Q: How does the starting nanobody sit on its target, a nitroreductase family deazaflavin-dependent oxidoreductase from Chloroflexota?

Target: MASTPSKTMRKVLQAGNGLHVALYRQSSGKFANRIANLPVLLITTFGRKSGKPYTNPVVYIKEGQDFVVSATNGGSDTVPGWYLNLKSRPEAQIEVGQTVYRVQVTITEGEERSRLYEKFKTASSNFVKYEKDTSRVLPVIRLTPINQKEV

Nanobody: QVQLVESGGGVVQPGRSLRLSCAASGFISSIILMGWYRQAPGKQRELVASIFGALGSTNYADSVKGRFTISRDNSKNTMYLQMNSLKPEDTAVYYCATYTYDRRTRPITEHWGQGTQVTVSS

Predicted structure:
Amino acid sequence: MASTPSKTMRKVLQAGNGLHVALYRQSSGKFANRIANLPVLLITTFGRKSGKPYTNPVVYIKEGQDFVVSATNGGSDTVPGWYLNLKSRPEAQIEVGQTVYRVQVTITEGEERSRLYEKFKTASSNFVKYEKDTSRVLPVIRLTPINQKEV
Amino acid sequence: QVQLVESGGGVVQPGRSLRLSCAASGFISSIILMGWYRQAPGKQRELVASIFGALGSTNYADSVKGRFTISRDNSKNTMYLQMNSLKPEDTAVYYCATYTYDRRTRPITEHWGQGTQVTVSS
């Protein structure tokens, strides 16, 4: 019942995605930089058919120089659109605070996916709940900054 | 400001090839995606091909896969569309487009060229 985000709260969150992105960017990541007490980055992916950019706030963990995100969609059985965009194009741009990275995308599988998802569960019990709430295997994506040489 | 100039359009017979060029000027390092769109008379503009990032990941519309190839020459700040095995249904105005990043007020901005006509007819 009311212990999870209601339909009304989901509508507010969806309608507020643009506001979340704007606040994050305008403050250079000083505000709106956490969801459920976890750090957030902005990921920009490009629509598969339209080619249009879509920017989404996503919680992340660090592993070495990589940023790791999961396409949990709050435990929904529906995958988020940004994940589908990454499947078709293995590069993205992310914003982490004041720093902008272009990243190579690796969709992890098997034991690597599970190992990284366990790190999310250790960081927040919400990820335990998300796993229980859906039958799909929740994707875990490694985002590796690209070292782009100047020409 | 990024500015885009297309060239290479023309009238060709079916089965022939054309190579479109899109020269970019301005703040080239701010470009995160470049692509070609086309618009046939009476139809909506559609994505034809795009290229993203330093690694050059590409995407193609199903209707052009295997016939068209997008590429870029970073030393000349130019993107190309090699169009092979042209068909009458490829007849359209072809537009070069980019998305650039500027974190101030409009952090992702689209830019368009003026278009170049490609006509495939016998």

A: Numbered sequentially along each chain, binder I32, L33, F52 and Y99 surround target F46. CDR2 meets target R89 and E91, while CDR3 reaches target E95 and V100. These structures and all binding effects are predictions and may be mistaken. Each step alters the template, the best design so far.

Q: What does L33I/I51Q/S57D do? Binder L33 touches target F46, S57 touches target E91, and I51 has no lasting partner.

A: Predicted binding is sharply reduced, with no reliable placement. Aspartate may repel target E91, but the swaps cannot be separated.

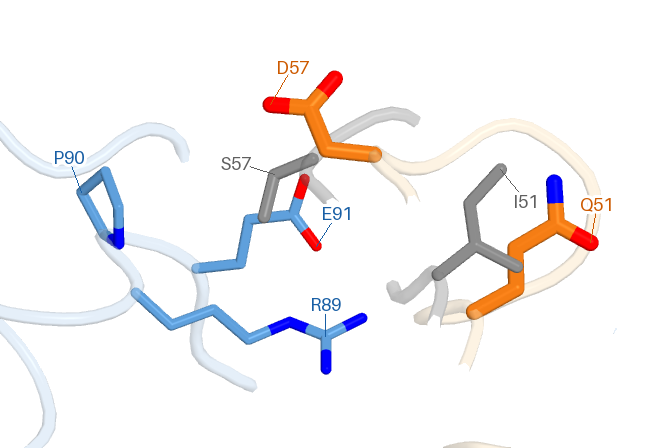
S57D and I51Q near target R89, P90 and E91, with old side chains gray, new ones orange and target residues blue. Here and below, any dashes link polar atoms that lie close in one sampled model; the description keeps to bonds found in a majority of the models.

Q: And S29Q/S57W/N59Y? Binder S29's backbone hydrogen-bonds to target R102, S57 meets target E91, and N59 grazes target R48 and R89.

A: This is expected to hurt badly. No convincing arrangement emerges, perhaps because two large rings crowd CDR2.

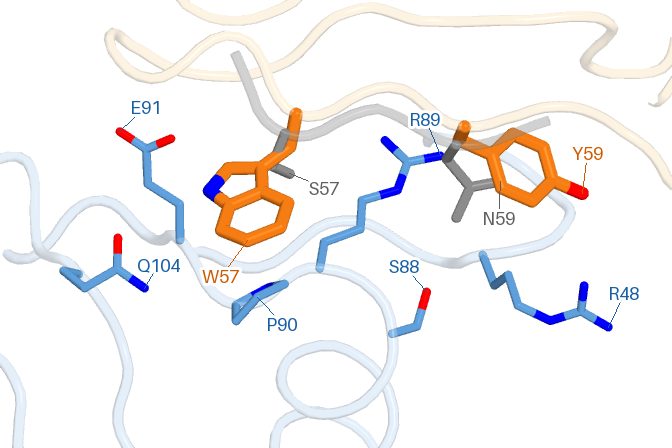
S57W and N59Y near target R48, R89 and E91.

Q: What about Y101F? The tyrosine lies against target Q93, E95 and V100, hydrogen-bonding to E95.

A: Predicted binding is improved, and the swap enters the template. Phenylalanine keeps those neighbors without the bond, suggesting that the ring matters more than the hydroxyl.

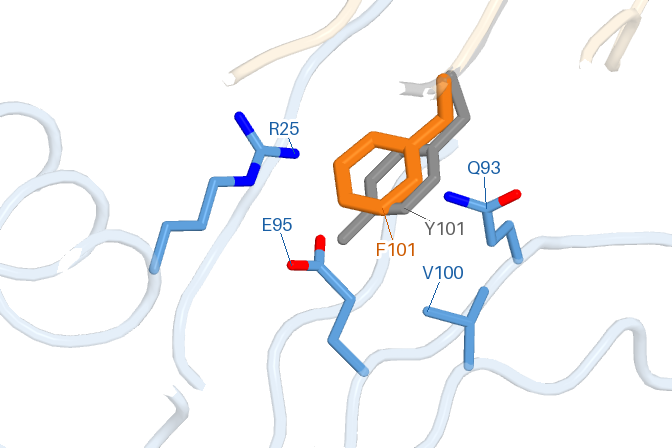
Y101F beside target Q93, E95 and V100.

Q: Binder S50 hydrogen-bonds to target R89. How does S50Y fare?

A: It is predicted to be severely damaging, leaving the placement uncertain. Tyrosine probably cannot fit where the small serine sits.

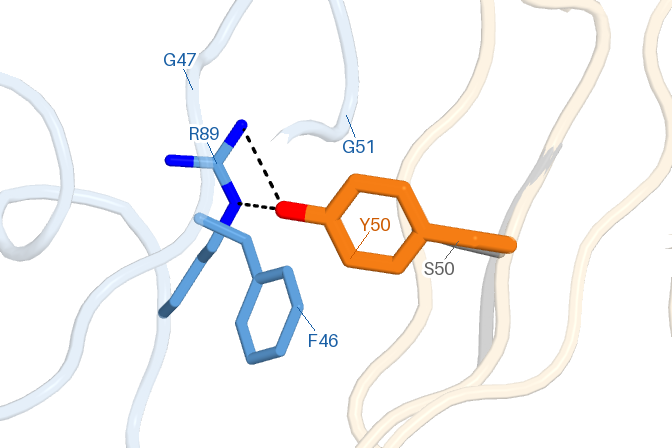
S50Y near target F46, G51 and R89.

Q: And D102N/R103L/P107E? Binder D102 lacks a regular partner, R103 bonds to target Q98's backbone, and P107 touches target R25.

A: This step is expected to help and becomes the template. Binder L103 rests on target V100 and K149, while N102 and E107 hold no contacts. Binder R106 gains a salt bridge to target E95, so the loop may settle better, though no single swap earns the credit.

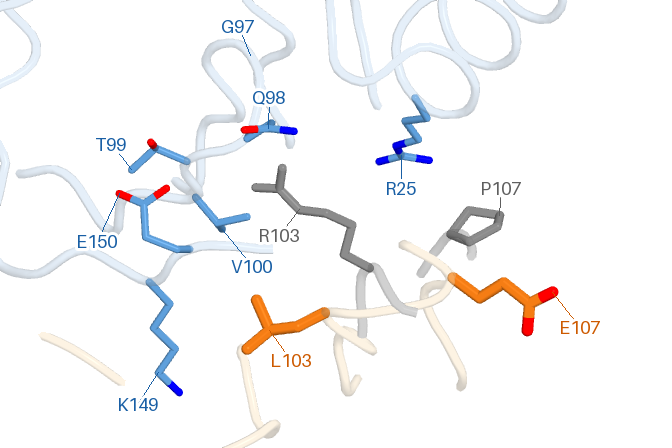
R103L and P107E near target R25, Q98, V100 and K149.

Q: What follows from I31E/L55N/F101W? Binder I31's backbone bonds to target R102; L55 meets target E91, Q104 and I146; F101 covers target Q93, E95 and V100.

A: Predicted binding is greatly reduced. Binder E31 keeps its bond, but N55 loses target E91 and W101 loses target Q93. Removing leucine's hydrophobic packing may contribute.

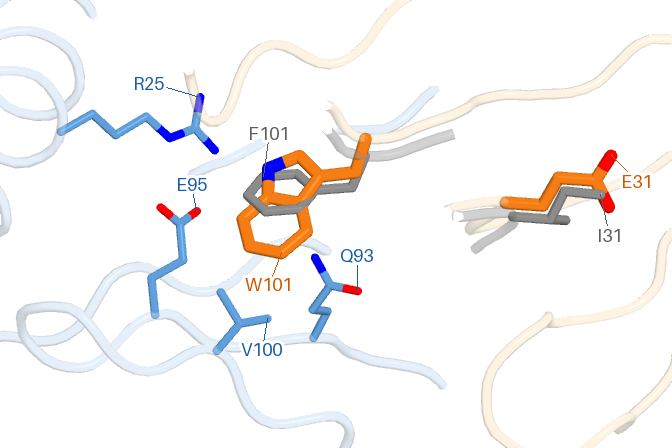
F101W and I31E with target Q93, E95 and V100.

Q: And L55R/G56R/F101S? The backbones of binder L55 and G56 bond to target E91, and F101 covers the patch around target V100.

A: These are expected to hurt considerably. Binder R55 keeps its bond, R56 disengages, and S101 only hydrogen-bonds to target Q93. Losing nonpolar packing and glycine's flexibility could both matter.

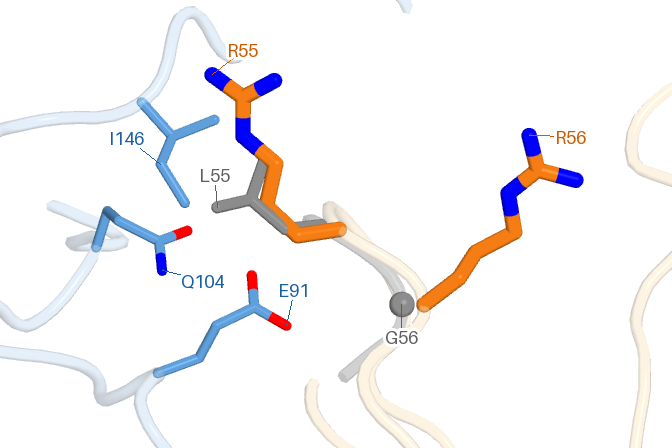
L55R and G56R near target E91, Q104 and I146.

Q: How about I28T/S30G/I32L? Binder I28 has no stable contact, S30 brushes target R102, and I32 touches target F46.

A: Predicted binding is essentially unchanged, so the template stays. Binder L32 also reaches target Q93, apparently to little net effect.

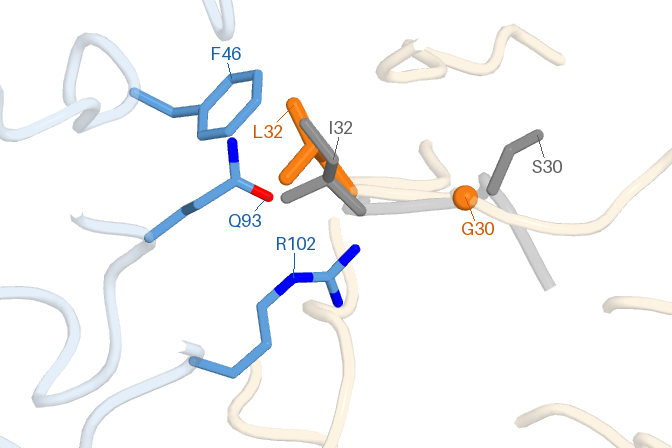
I32L and S30G near target F46, Q93 and R102.

Q: And I28T/S29D/L103R? Binder I28 is unengaged, S29's backbone bonds to target K149, and L103 touches target V100 and K149.

A: The combination is predicted to be damaging. Binder D29 and R103 both lose target K149, though R103 keeps target V100. Since I28T appears in a tolerated step, the other swaps seem likelier causes.

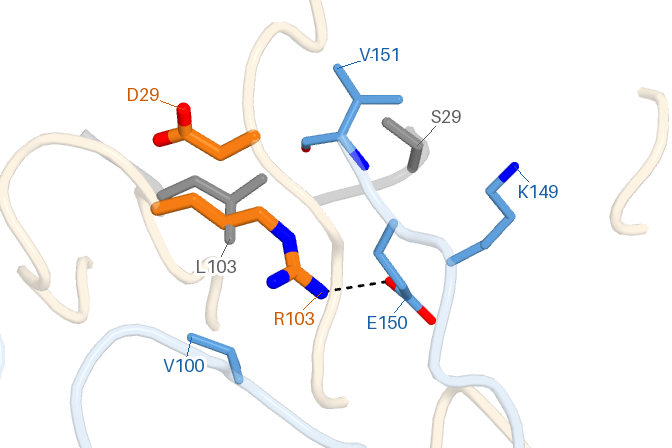
L103R and S29D near target V100 and K149.

Q: Binder T109 has no consistent partner. What does T109Y do?

A: It is predicted to be tolerated, but is not carried forward. The ring meets target M9, R10 and K11, while binder Y37 loses its bond to target S50. Gains and losses may cancel.

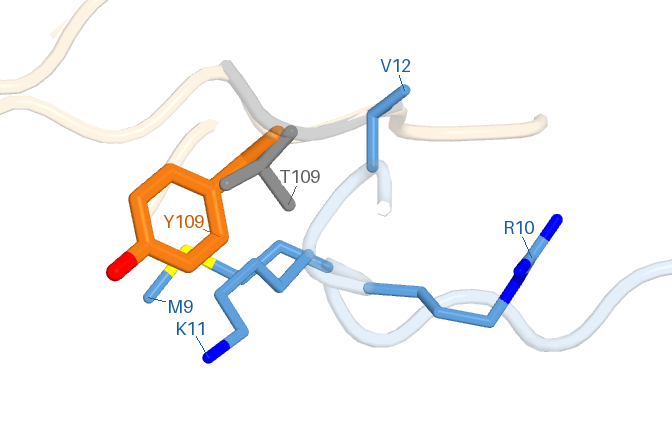
T109Y beside target M9, R10 and K11, with the old binder overlaid on the new pose.

Q: And F52G/L103Y/I108H? Binder F52 touches target F46, R89, E91 and A92; L103 meets target V100 and K149; I108 meets target P53.

A: Predicted binding is about the same, and the template stands. Binder G52 retains little contact, while Y103 adds target V151 and H108 adds target T44. These gains may offset the missing ring.

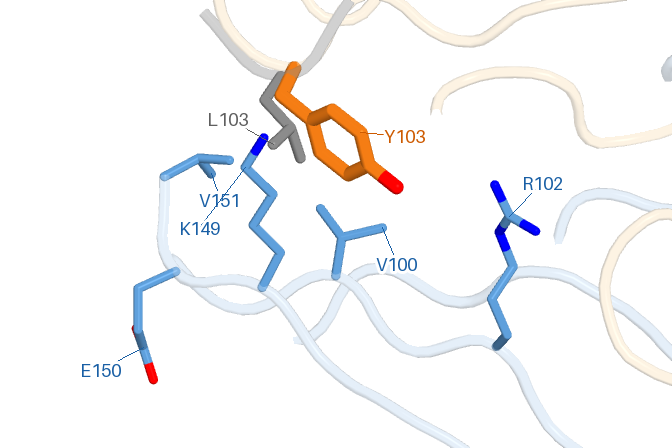
L103Y near target V100, K149 and V151.

Q: What about S30G/I32L/T109W? Binder S30 skims target R102, I32 touches target F46, and T109 remains unengaged.

A: This is predicted to be advantageous and becomes the template. The binder shifts: G30's backbone bonds to target R102, L32 adds target Q93, and W109 lies along target M9, R10 and K11. Similar swaps are neutral in earlier steps, so the larger ring or the combination may be responsible.

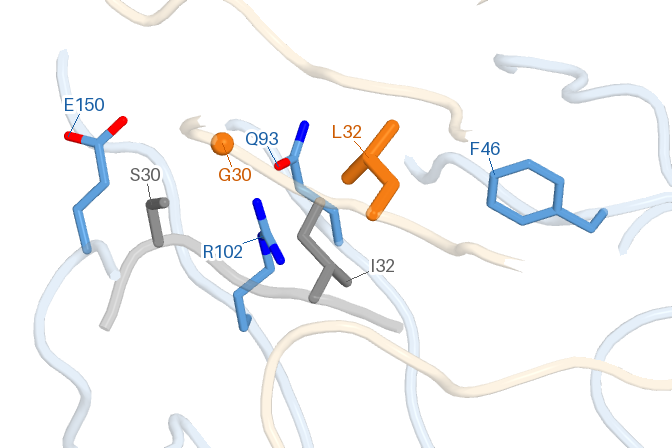
I32L and S30G with target F46, Q93 and R102.

Q: And I31F/A54S/R106I? Binder I31 and A54 make backbone bonds to target R102 and E91, respectively. Binder R106 pairs with target E95, touches target R25 and V100, and bonds to the backbones of target G97 and Q98.

A: Predicted binding is steeply reduced. Binder F31 keeps its bond, S54 loosens, and I106 retains only target R25. Isoleucine cannot reproduce arginine's polar network, a plausible but unisolated cause.

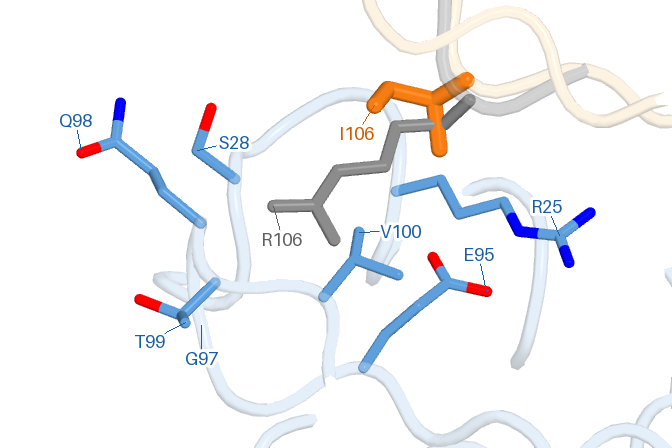
R106I near target R25, E95, G97 and Q98.

Q: How does S29T/L33V/Y99G fare? Binder S29 now lacks a partner, L33 touches target F46, and Y99 covers target V12, F46 and P53.

A: It is expected to hurt greatly, and no dependable pose emerges. Shrinking two side chains around target F46 probably hollows out the hydrophobic center.

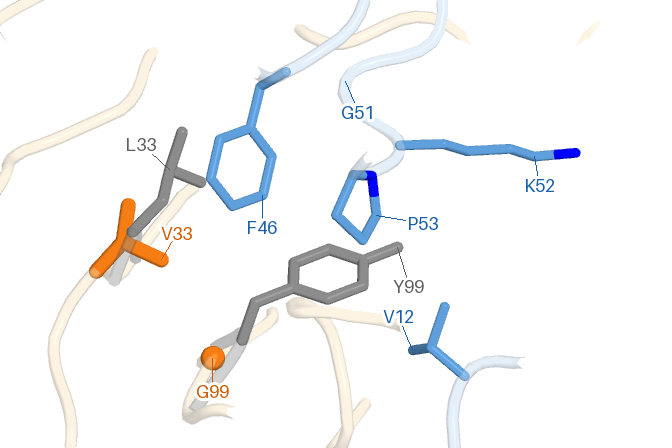
Y99G and L33V near target V12, F46 and P53, with the variant overlaid on the earlier pose.

Q: And G53P? The glycine lightly touches target E91 and R102.

A: Predicted binding is practically unchanged, and the template keeps glycine. Proline only brushes target E150 and V151; the loop apparently accepts its rigidity.

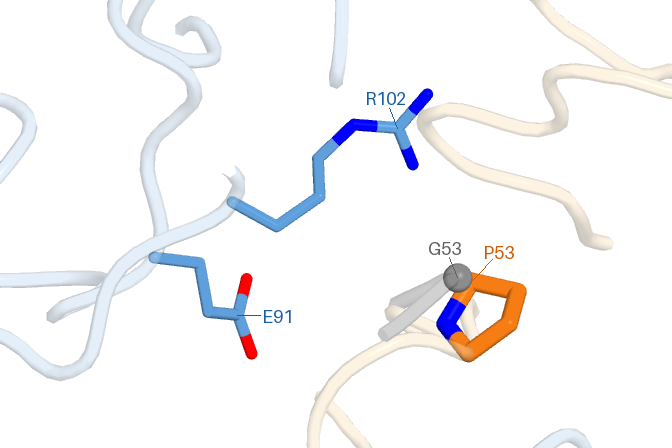
G53P near target E91 and R102.

Q: Which design comes out best?

A: The one carrying S30G/I32L/Y101F/D102N/R103L/P107E/T109W. Its predicted binding is greatly improved over the start, with a confidently modelled interface.

Sequence: QVQLVESGGGVVQPGRSLRLSCAASGFISGILLMGWYRQAPGKQRELVASIFGALGSTNYADSVKGRFTISRDNSKNTMYLQMNSLKPEDTAVYYCATYTFNLRTREIWEHWGQGTQVTVSS

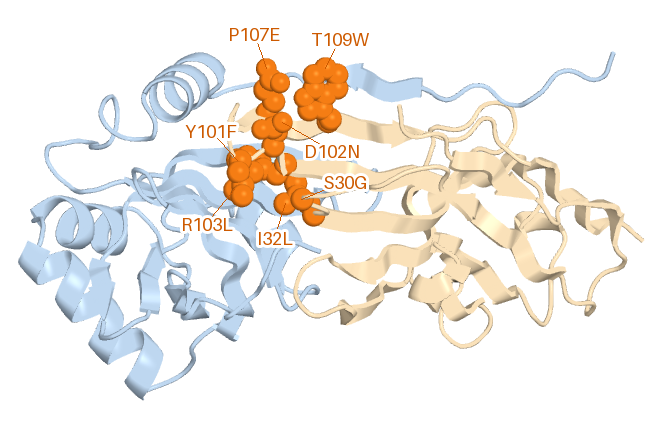
The final complex, with the target pale blue, the binder pale orange and changed side chains as orange spheres.

Q: What does this target want from a binder?

A: The predictions favor hydrophobic cover for target F46 from binder L32, L33 and Y99, and for target V100 from binder F101 and L103. Only Y101F shows a benefit in isolation. Binder R106 supplies a positive charge for target E95, while A54 and L55 offer backbone bonds to target E91. In the final model, binder residues 107 to 112 run along target 8 to 12, with aromatic W109 packed against that strand and acidic E107 and E110 pairing with target K11 and R10.

The predictions also favor keeping binder position 50 small. With less certainty, because those swaps come in groups, they argue against bulk or negative charge at binder 57, polar replacements at 55, shrinking 33 and 99, and removing the arginine at 106.